# Mutating a minibinder against a Pricia response regulator receiver domain-containing protein

The target is a response regulator receiver domain-containing protein from Pricia.

Target sequence: MSKNILIIDDDIVSQFALRYTIQQANSDCEVLTCDGAQEGLGILSNLLKAGKNLPDCIFLDLDMPDLDGWDFLDRYRTIGDMANRTKVFILSTFTSSVDRDRAKNHSMVEGFYDKPLSRNSVHQILKFRLD

Starting binder sequence: SRERRRRLIARHIAILARSQGIELSPEERRLLYRRIDRELDAALRGVRTDEEYNRAMQLVVAKVFEEFLEERARR

Predicted structure:
Amino acid sequence: MSKNILIIDDDIVSQFALRYTIQQANSDCEVLTCDGAQEGLGILSNLLKAGKNLPDCIFLDLDMPDLDGWDFLDRYRTIGDMANRTKVFILSTFTSSVDRDRAKNHSMVEGFYDKPLSRNSVHQILKFRLD
Amino acid sequence: SRERRRRLIARHIAILARSQGIELSPEERRLLYRRIDRELDAALRGVRTDEEYNRAMQLVVAKVFEEFLEERARR
């Protein structure tokens, strides 16, 4: 079964690394990338307006300029209730206990991982956590 | 400038290798470096800002590394 995946990360190398790992784990995954929170919100808003399915999951970088990953989540919650089907996985280069606790207690966040996301973590997410 | 470019290329190669769980031989590192460096000459033409520079660097690095992975997978 194919999955629709959105990667929100301002780092092109990070975007590529994750997309390639996802596609190697499951070549049927449709992966879309965007360079920041504002672009990601625009994509999601357009899908909602068009009556199209939202992604099965979002891989969300925390450390982005202008709007960080937490800012993205706050705004995504206000866009609509369709977000309840989409699973969000937060990625961070420097994980603090505060960020980890915040992610654990966030209703929209399914998981929290250090960058780079390992092949094993990607396989586990795609196989066991999106179903 | 050439020193900074060299360091950034090496850093990106290391990050990508780690992300894919592979260990690159010294020969593979040199090959990747030379391919990236060669493509950067064209890609950096007319670049005026640090933002444009970093974006061009990342695009070339990602492209060349993907080609390398595909070559490796065919062997």

Every structure and binding effect described here is a computational prediction, not a measurement.

## Arg55 to Glu

What does mutating binder Arg55 to Glu do to affinity?

It reduces predicted affinity. On binder helix 3, Arg55 rests against target Ile12 and forms a salt bridge with target Asp35. Glutamate keeps the first contact but cannot pair with another acid, which probably explains the loss.

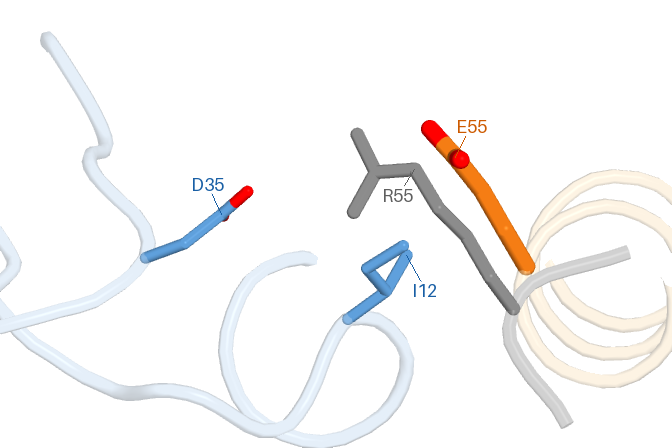
Arg55 to Glu beside target Ile12 and Asp35, with the old side chain gray, the new one orange and target residues blue. In every panel, a dashed line is a polar contact in that particular model; the text counts only contacts that most of the models share.

## Phe65 to Val

Is binding diminished in the Phe65 to Val mutant?

Yes, predicted binding is greatly diminished. Phe65, on helix 3, only grazes target Phe16, yet the mutant cannot be placed reliably on the target. So light a contact hardly explains this; the ring may also support the binder's fold.

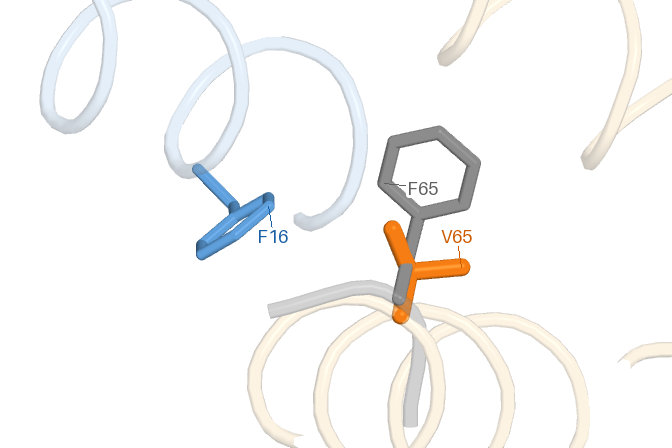
Phe65 to Val, with target Phe16.

## Leu16 to Lys

What would you expect from mutating binder Leu16 to Lys?

Expect much weaker binding. Leu16, on helix 1, lies against target Val13 and Phe16, whereas the mutant has no dependable docked position. This nonpolar patch probably offers little compensation for burying a charge.

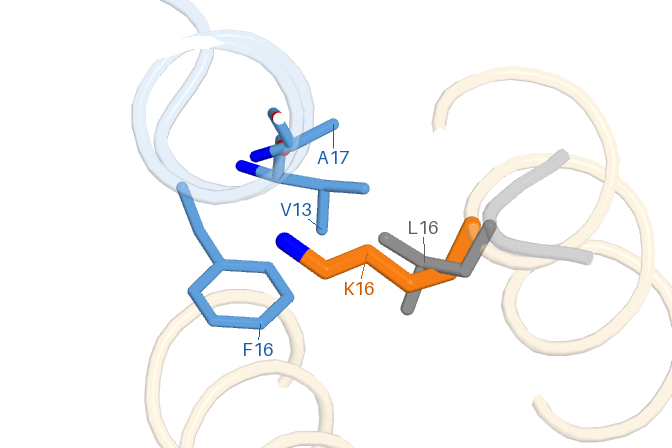
Leu16 to Lys, overlaid on the earlier pose, with target Val13, Phe16 and Ala17.

## Ser19 to Val

Relative to the incumbent, still the starting design, would Ser19 to Val raise or lower binding?

It is predicted to lower it sharply. Ser19, on helix 1, sits against target Pro116, and with valine no convincing complex emerges. The branched side chain may be too bulky, or serine's hydroxyl may be missed.

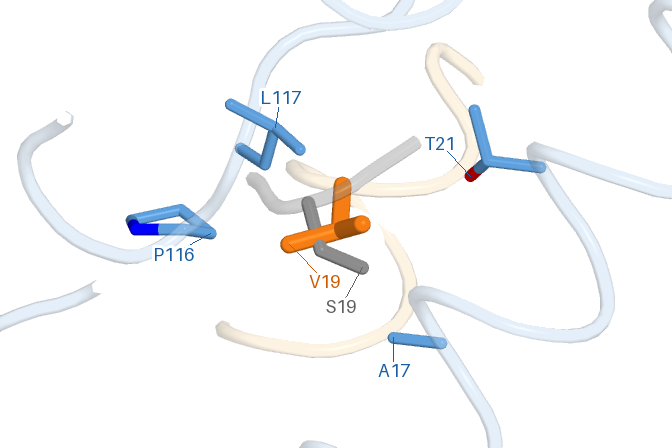
Ser19 to Val, with target Ala17, Thr21, Pro116 and Leu117.

## Leu59 to Val

How does Leu59 to Val affect recognition of the target?

Predicted recognition looks essentially the same, so the incumbent stays. Shortening this helix 3 side chain leaves it just brushing target Ile12, and binder His12 loses contact with target Val13. Neither contact appears decisive.

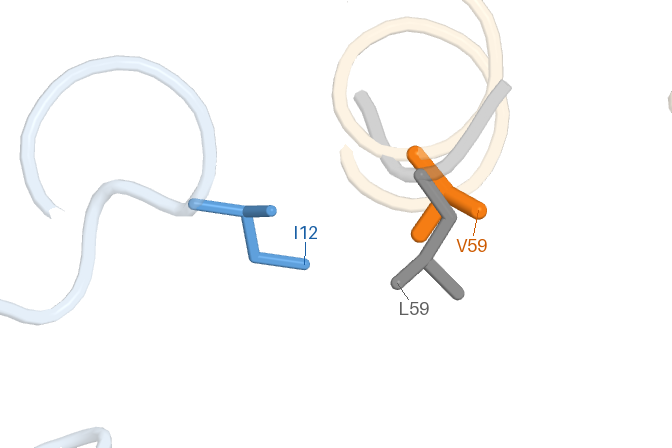
Leu59 to Val, with target Ile12.

## His12 to Met

What's the binding verdict on His12 to Met?

Favorable: predicted binding is much stronger, and this mutant becomes the incumbent. On helix 1, histidine touches only target Val13, while methionine also reaches target Phe16. A flexible, nonpolar chain plausibly suits this patch better.

The binder also shifts. Its Arg11 and Ile15 meet target Val13, and Arg11 forms a salt bridge with target Asp11. In exchange, binder Leu16 leaves target Val13, and binder Gln20 loses hydrogen bonds to target Ala17 and Arg119.

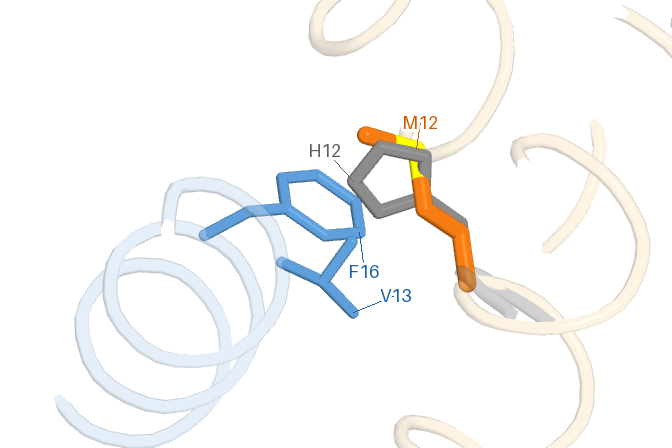
His12 to Met, with the old binder overlaid on the new pose beside target Val13 and Phe16.

## Arg18 to Tyr and Ala62 to Leu

What do Arg18 to Tyr and Ala62 to Leu together do to affinity?

They greatly reduce predicted affinity. On helix 1, Tyr18 keeps arginine's contact with target Pro116 and adds target Ser118. On helix 3, Leu62 touches target Phe16 and Tyr20, as alanine does. However, binder Ser19 loses its hydrogen bond to target Thr21 and its contact with target Pro116. Crowding is plausible, but this mutant cannot separate the two effects.

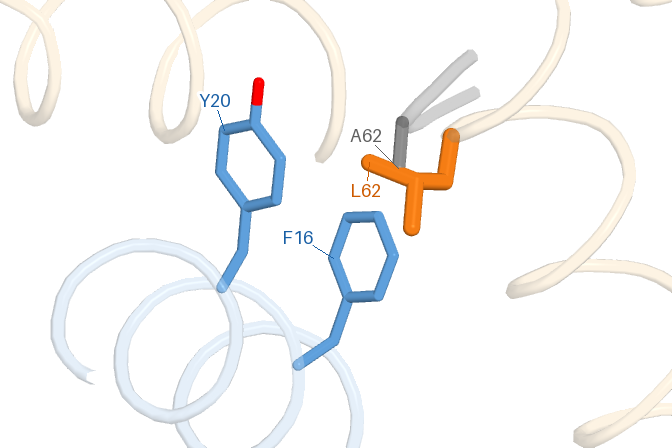
Ala62 to Leu, with target Phe16 and Tyr20.

## Arg11 to Tyr and Gln20 to Ile

Is binding diminished in the mutant combining Arg11 to Tyr and Gln20 to Ile?

Yes, severely, according to the prediction. Both lie on helix 1. Tyr11 finds no stable partner, forfeiting the salt bridge to target Asp11 and the contact with target Val13. Ile20 stays against target Tyr20 and gains target Ala17 and a backbone hydrogen bond to target Arg119, but loses the bond to target Thr21. The binder shifts, and its Met12 and Ile15 lose nonpolar contacts, which may add to the cost.

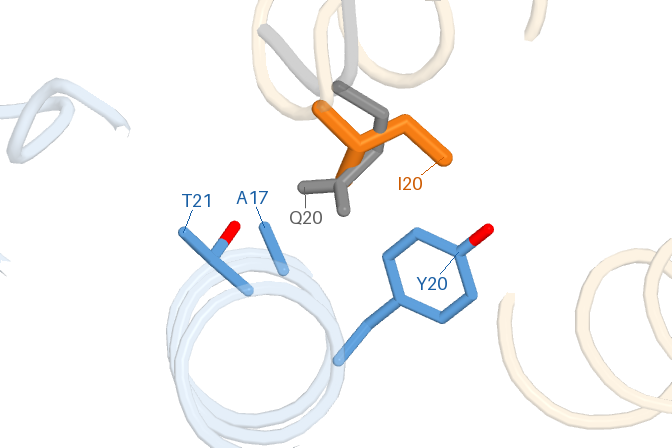
Gln20 to Ile, with the old binder overlaid on the new pose beside target Ala17, Tyr20 and Thr21.

## Glu66 to Asp

What would you expect from Glu66 to Asp?

Expect stronger binding; the mutation joins Met12 in the incumbent. On helix 3, aspartate keeps the hydrogen bond to target Tyr20 and also nestles against that residue. The shorter chain may fit more snugly, outweighing the lost hydrogen bond between binder Gln20 and target Thr21.

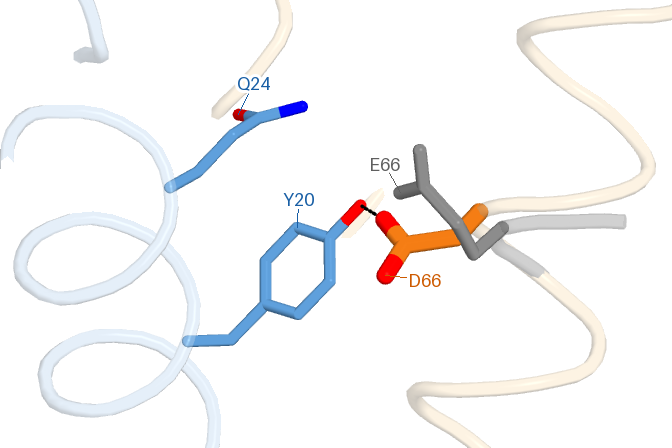
Glu66 to Asp, with target Tyr20 and Gln24.

## Leu16 to Phe

Relative to the incumbent, would Leu16 to Phe raise or lower binding?

Neither: predicted binding is about the same, and leucine stays. Leucine touches target Phe16, Ala17 and Tyr20, while the new ring keeps only the last. Target Phe16 trades binder Val61 and Ala62 for binder Asn54 and Met57, so gains and losses may roughly cancel.

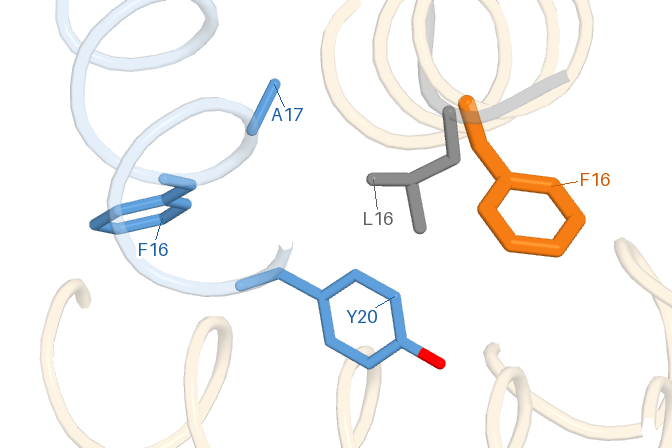
Binder Leu16 to Phe, with target Phe16, Ala17 and Tyr20.

## Asn54 to Leu

How does Asn54 to Leu affect recognition of the target?

Modelled recognition is essentially unchanged, so the mutation is not kept. Either side chain leans from helix 3 onto target Ile12, and making this contact more hydrophobic apparently adds little.

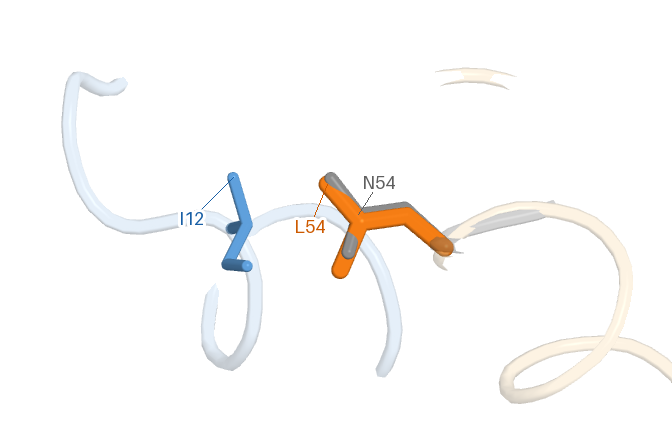
Asn54 to Leu, with target Ile12.

## Ile9 to Arg and Phe65 to Trp

What's the binding verdict on Ile9 to Arg with Phe65 to Trp?

Favorable: predicted binding is stronger, and both mutations enter the incumbent. Position 9, on helix 1, has no consistent target contact before or after. Phe65 by now lies against target Tyr20, as does its replacement. The larger ring may cover it better, or arginine may suit an exposed site; neither mutation can be credited alone.

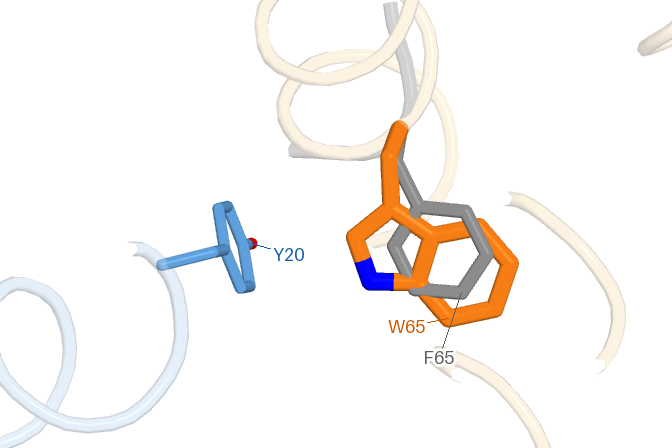
Phe65 to Trp, with target Tyr20.

## Leu16 to Tyr and Ala62 to Asp

What do Leu16 to Tyr and Ala62 to Asp do to affinity?

They reduce predicted affinity. Tyrosine retains leucine's contacts with target Phe16, Ala17 and Tyr20. Asp62 keeps target Tyr20, but both it and binder Val61 lose target Phe16. Added polarity in this aromatic patch, from either mutation, may be responsible.

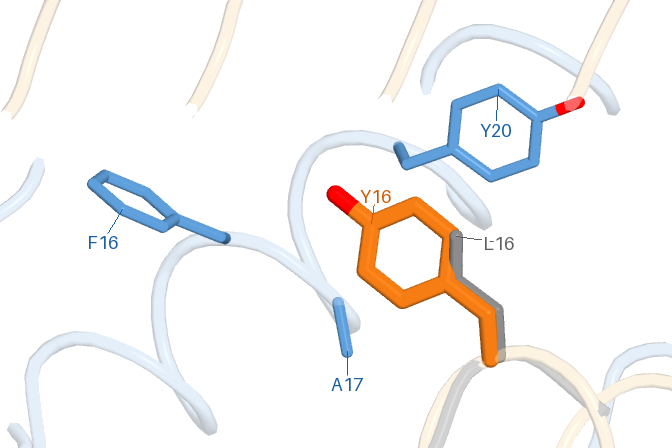
Leu16 to Tyr, with target Phe16, Ala17 and Tyr20.

## Ala62 to Leu

Is binding diminished by Ala62 to Leu alone?

Yes, predicted binding is diminished. Position 62 still touches target Phe16 and Tyr20, but binder Leu16 loses target Ala17, binder Gln20 loses its hydrogen bond to target Gln24, and binder Asp66 no longer nestles against target Tyr20. Leucine probably wedges the surfaces apart, and may do likewise when paired with Arg18 to Tyr.

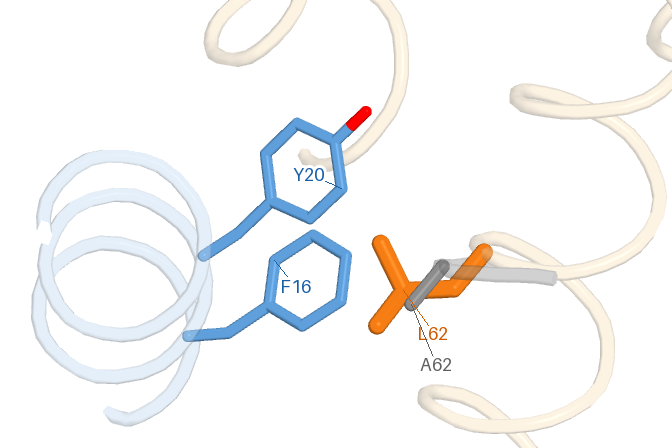
Ala62 to Leu, with target Phe16 and Tyr20.

## Leu16 to Glu and Val61 to Leu

What would you expect from Leu16 to Glu with Val61 to Leu?

Expect much weaker binding. The binder docks differently: its position 16 leaves target Phe16, Ala17 and Tyr20 and lands beside the like-charged target Asp11. On helix 3, position 61 trades target Phe16 for target Val13 and Ala17. As with lysine, charge at position 16 is the likely problem, though Leu61 may contribute.

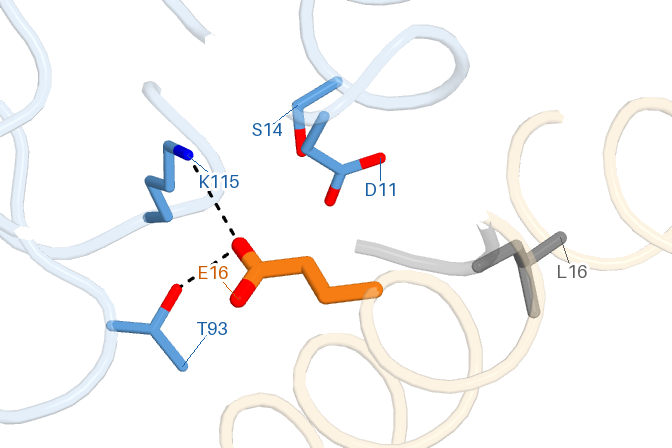
Leu16 to Glu, with the old binder overlaid on the new pose beside target Asp11, Ser14, Thr93 and Lys115.

## Met12 to Lys

Relative to the incumbent, would Met12 to Lys raise or lower binding?

It is expected to lower it greatly. Methionine's contacts with target Val13 and Phe16 vanish as the binder adopts another pose. Lysine forms a salt bridge with target Asp61 and a hydrogen bond to the backbone of target Asp63, but lies near the like-charged target Lys115. These polar contacts seem a poor substitute for hydrophobic burial.

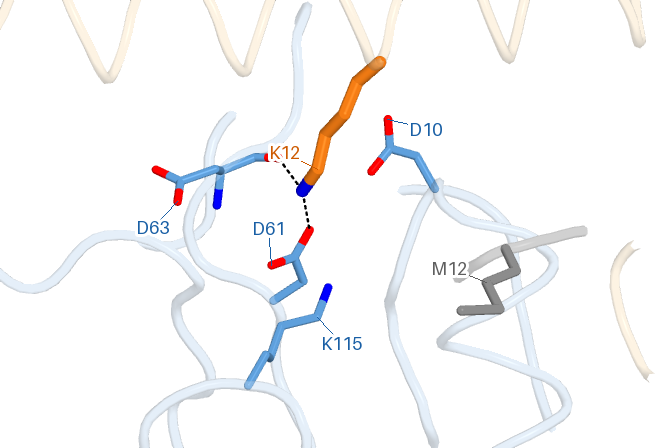
Met12 to Lys, with the old binder overlaid on the new pose beside target Asp10, Asp61, Asp63 and Lys115.

## What this target wants

The best design carries His12 to Met, Glu66 to Asp, Ile9 to Arg and Phe65 to Trp. It is predicted to bind far better than the starting design, through a confidently modelled interface.

Final binder sequence: SRERRRRLRARMIAILARSQGIELSPEERRLLYRRIDRELDAALRGVRTDEEYNRAMQLVVAKVWDEFLEERARR

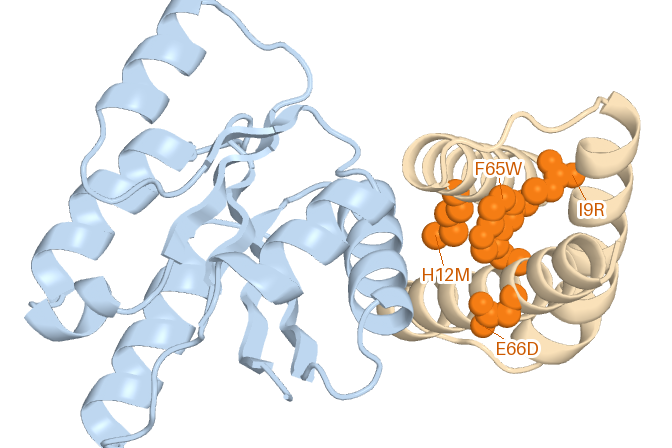
The final complex, with the target pale blue, the binder pale orange and mutated side chains as orange spheres.

The predictions favor a hydrophobic face on binder helices 1 and 3 covering target Val13, Phe16, Ala17 and Tyr20. On the binder, that means methionine at 12, a nonpolar residue such as leucine or phenylalanine at 16, small alanine at 62 and a large aromatic at 65, supported by Ile15 and Val61.

Around that core, they favor the short binder Asp66 bonded to target Tyr20 and the small binder Ser19 against target Pro116. Binder Arg11 and Gln20, which pair with target Asp11 and Gln24, seem worth keeping, though they are only tested together. Binder positions 54 and 59, near target Ile12, appear more tolerant.

The predictions argue against charge at binder positions 12 and 16, valine at 19 or 65, glutamate at 55, and extra bulk, or possibly charge, at 62.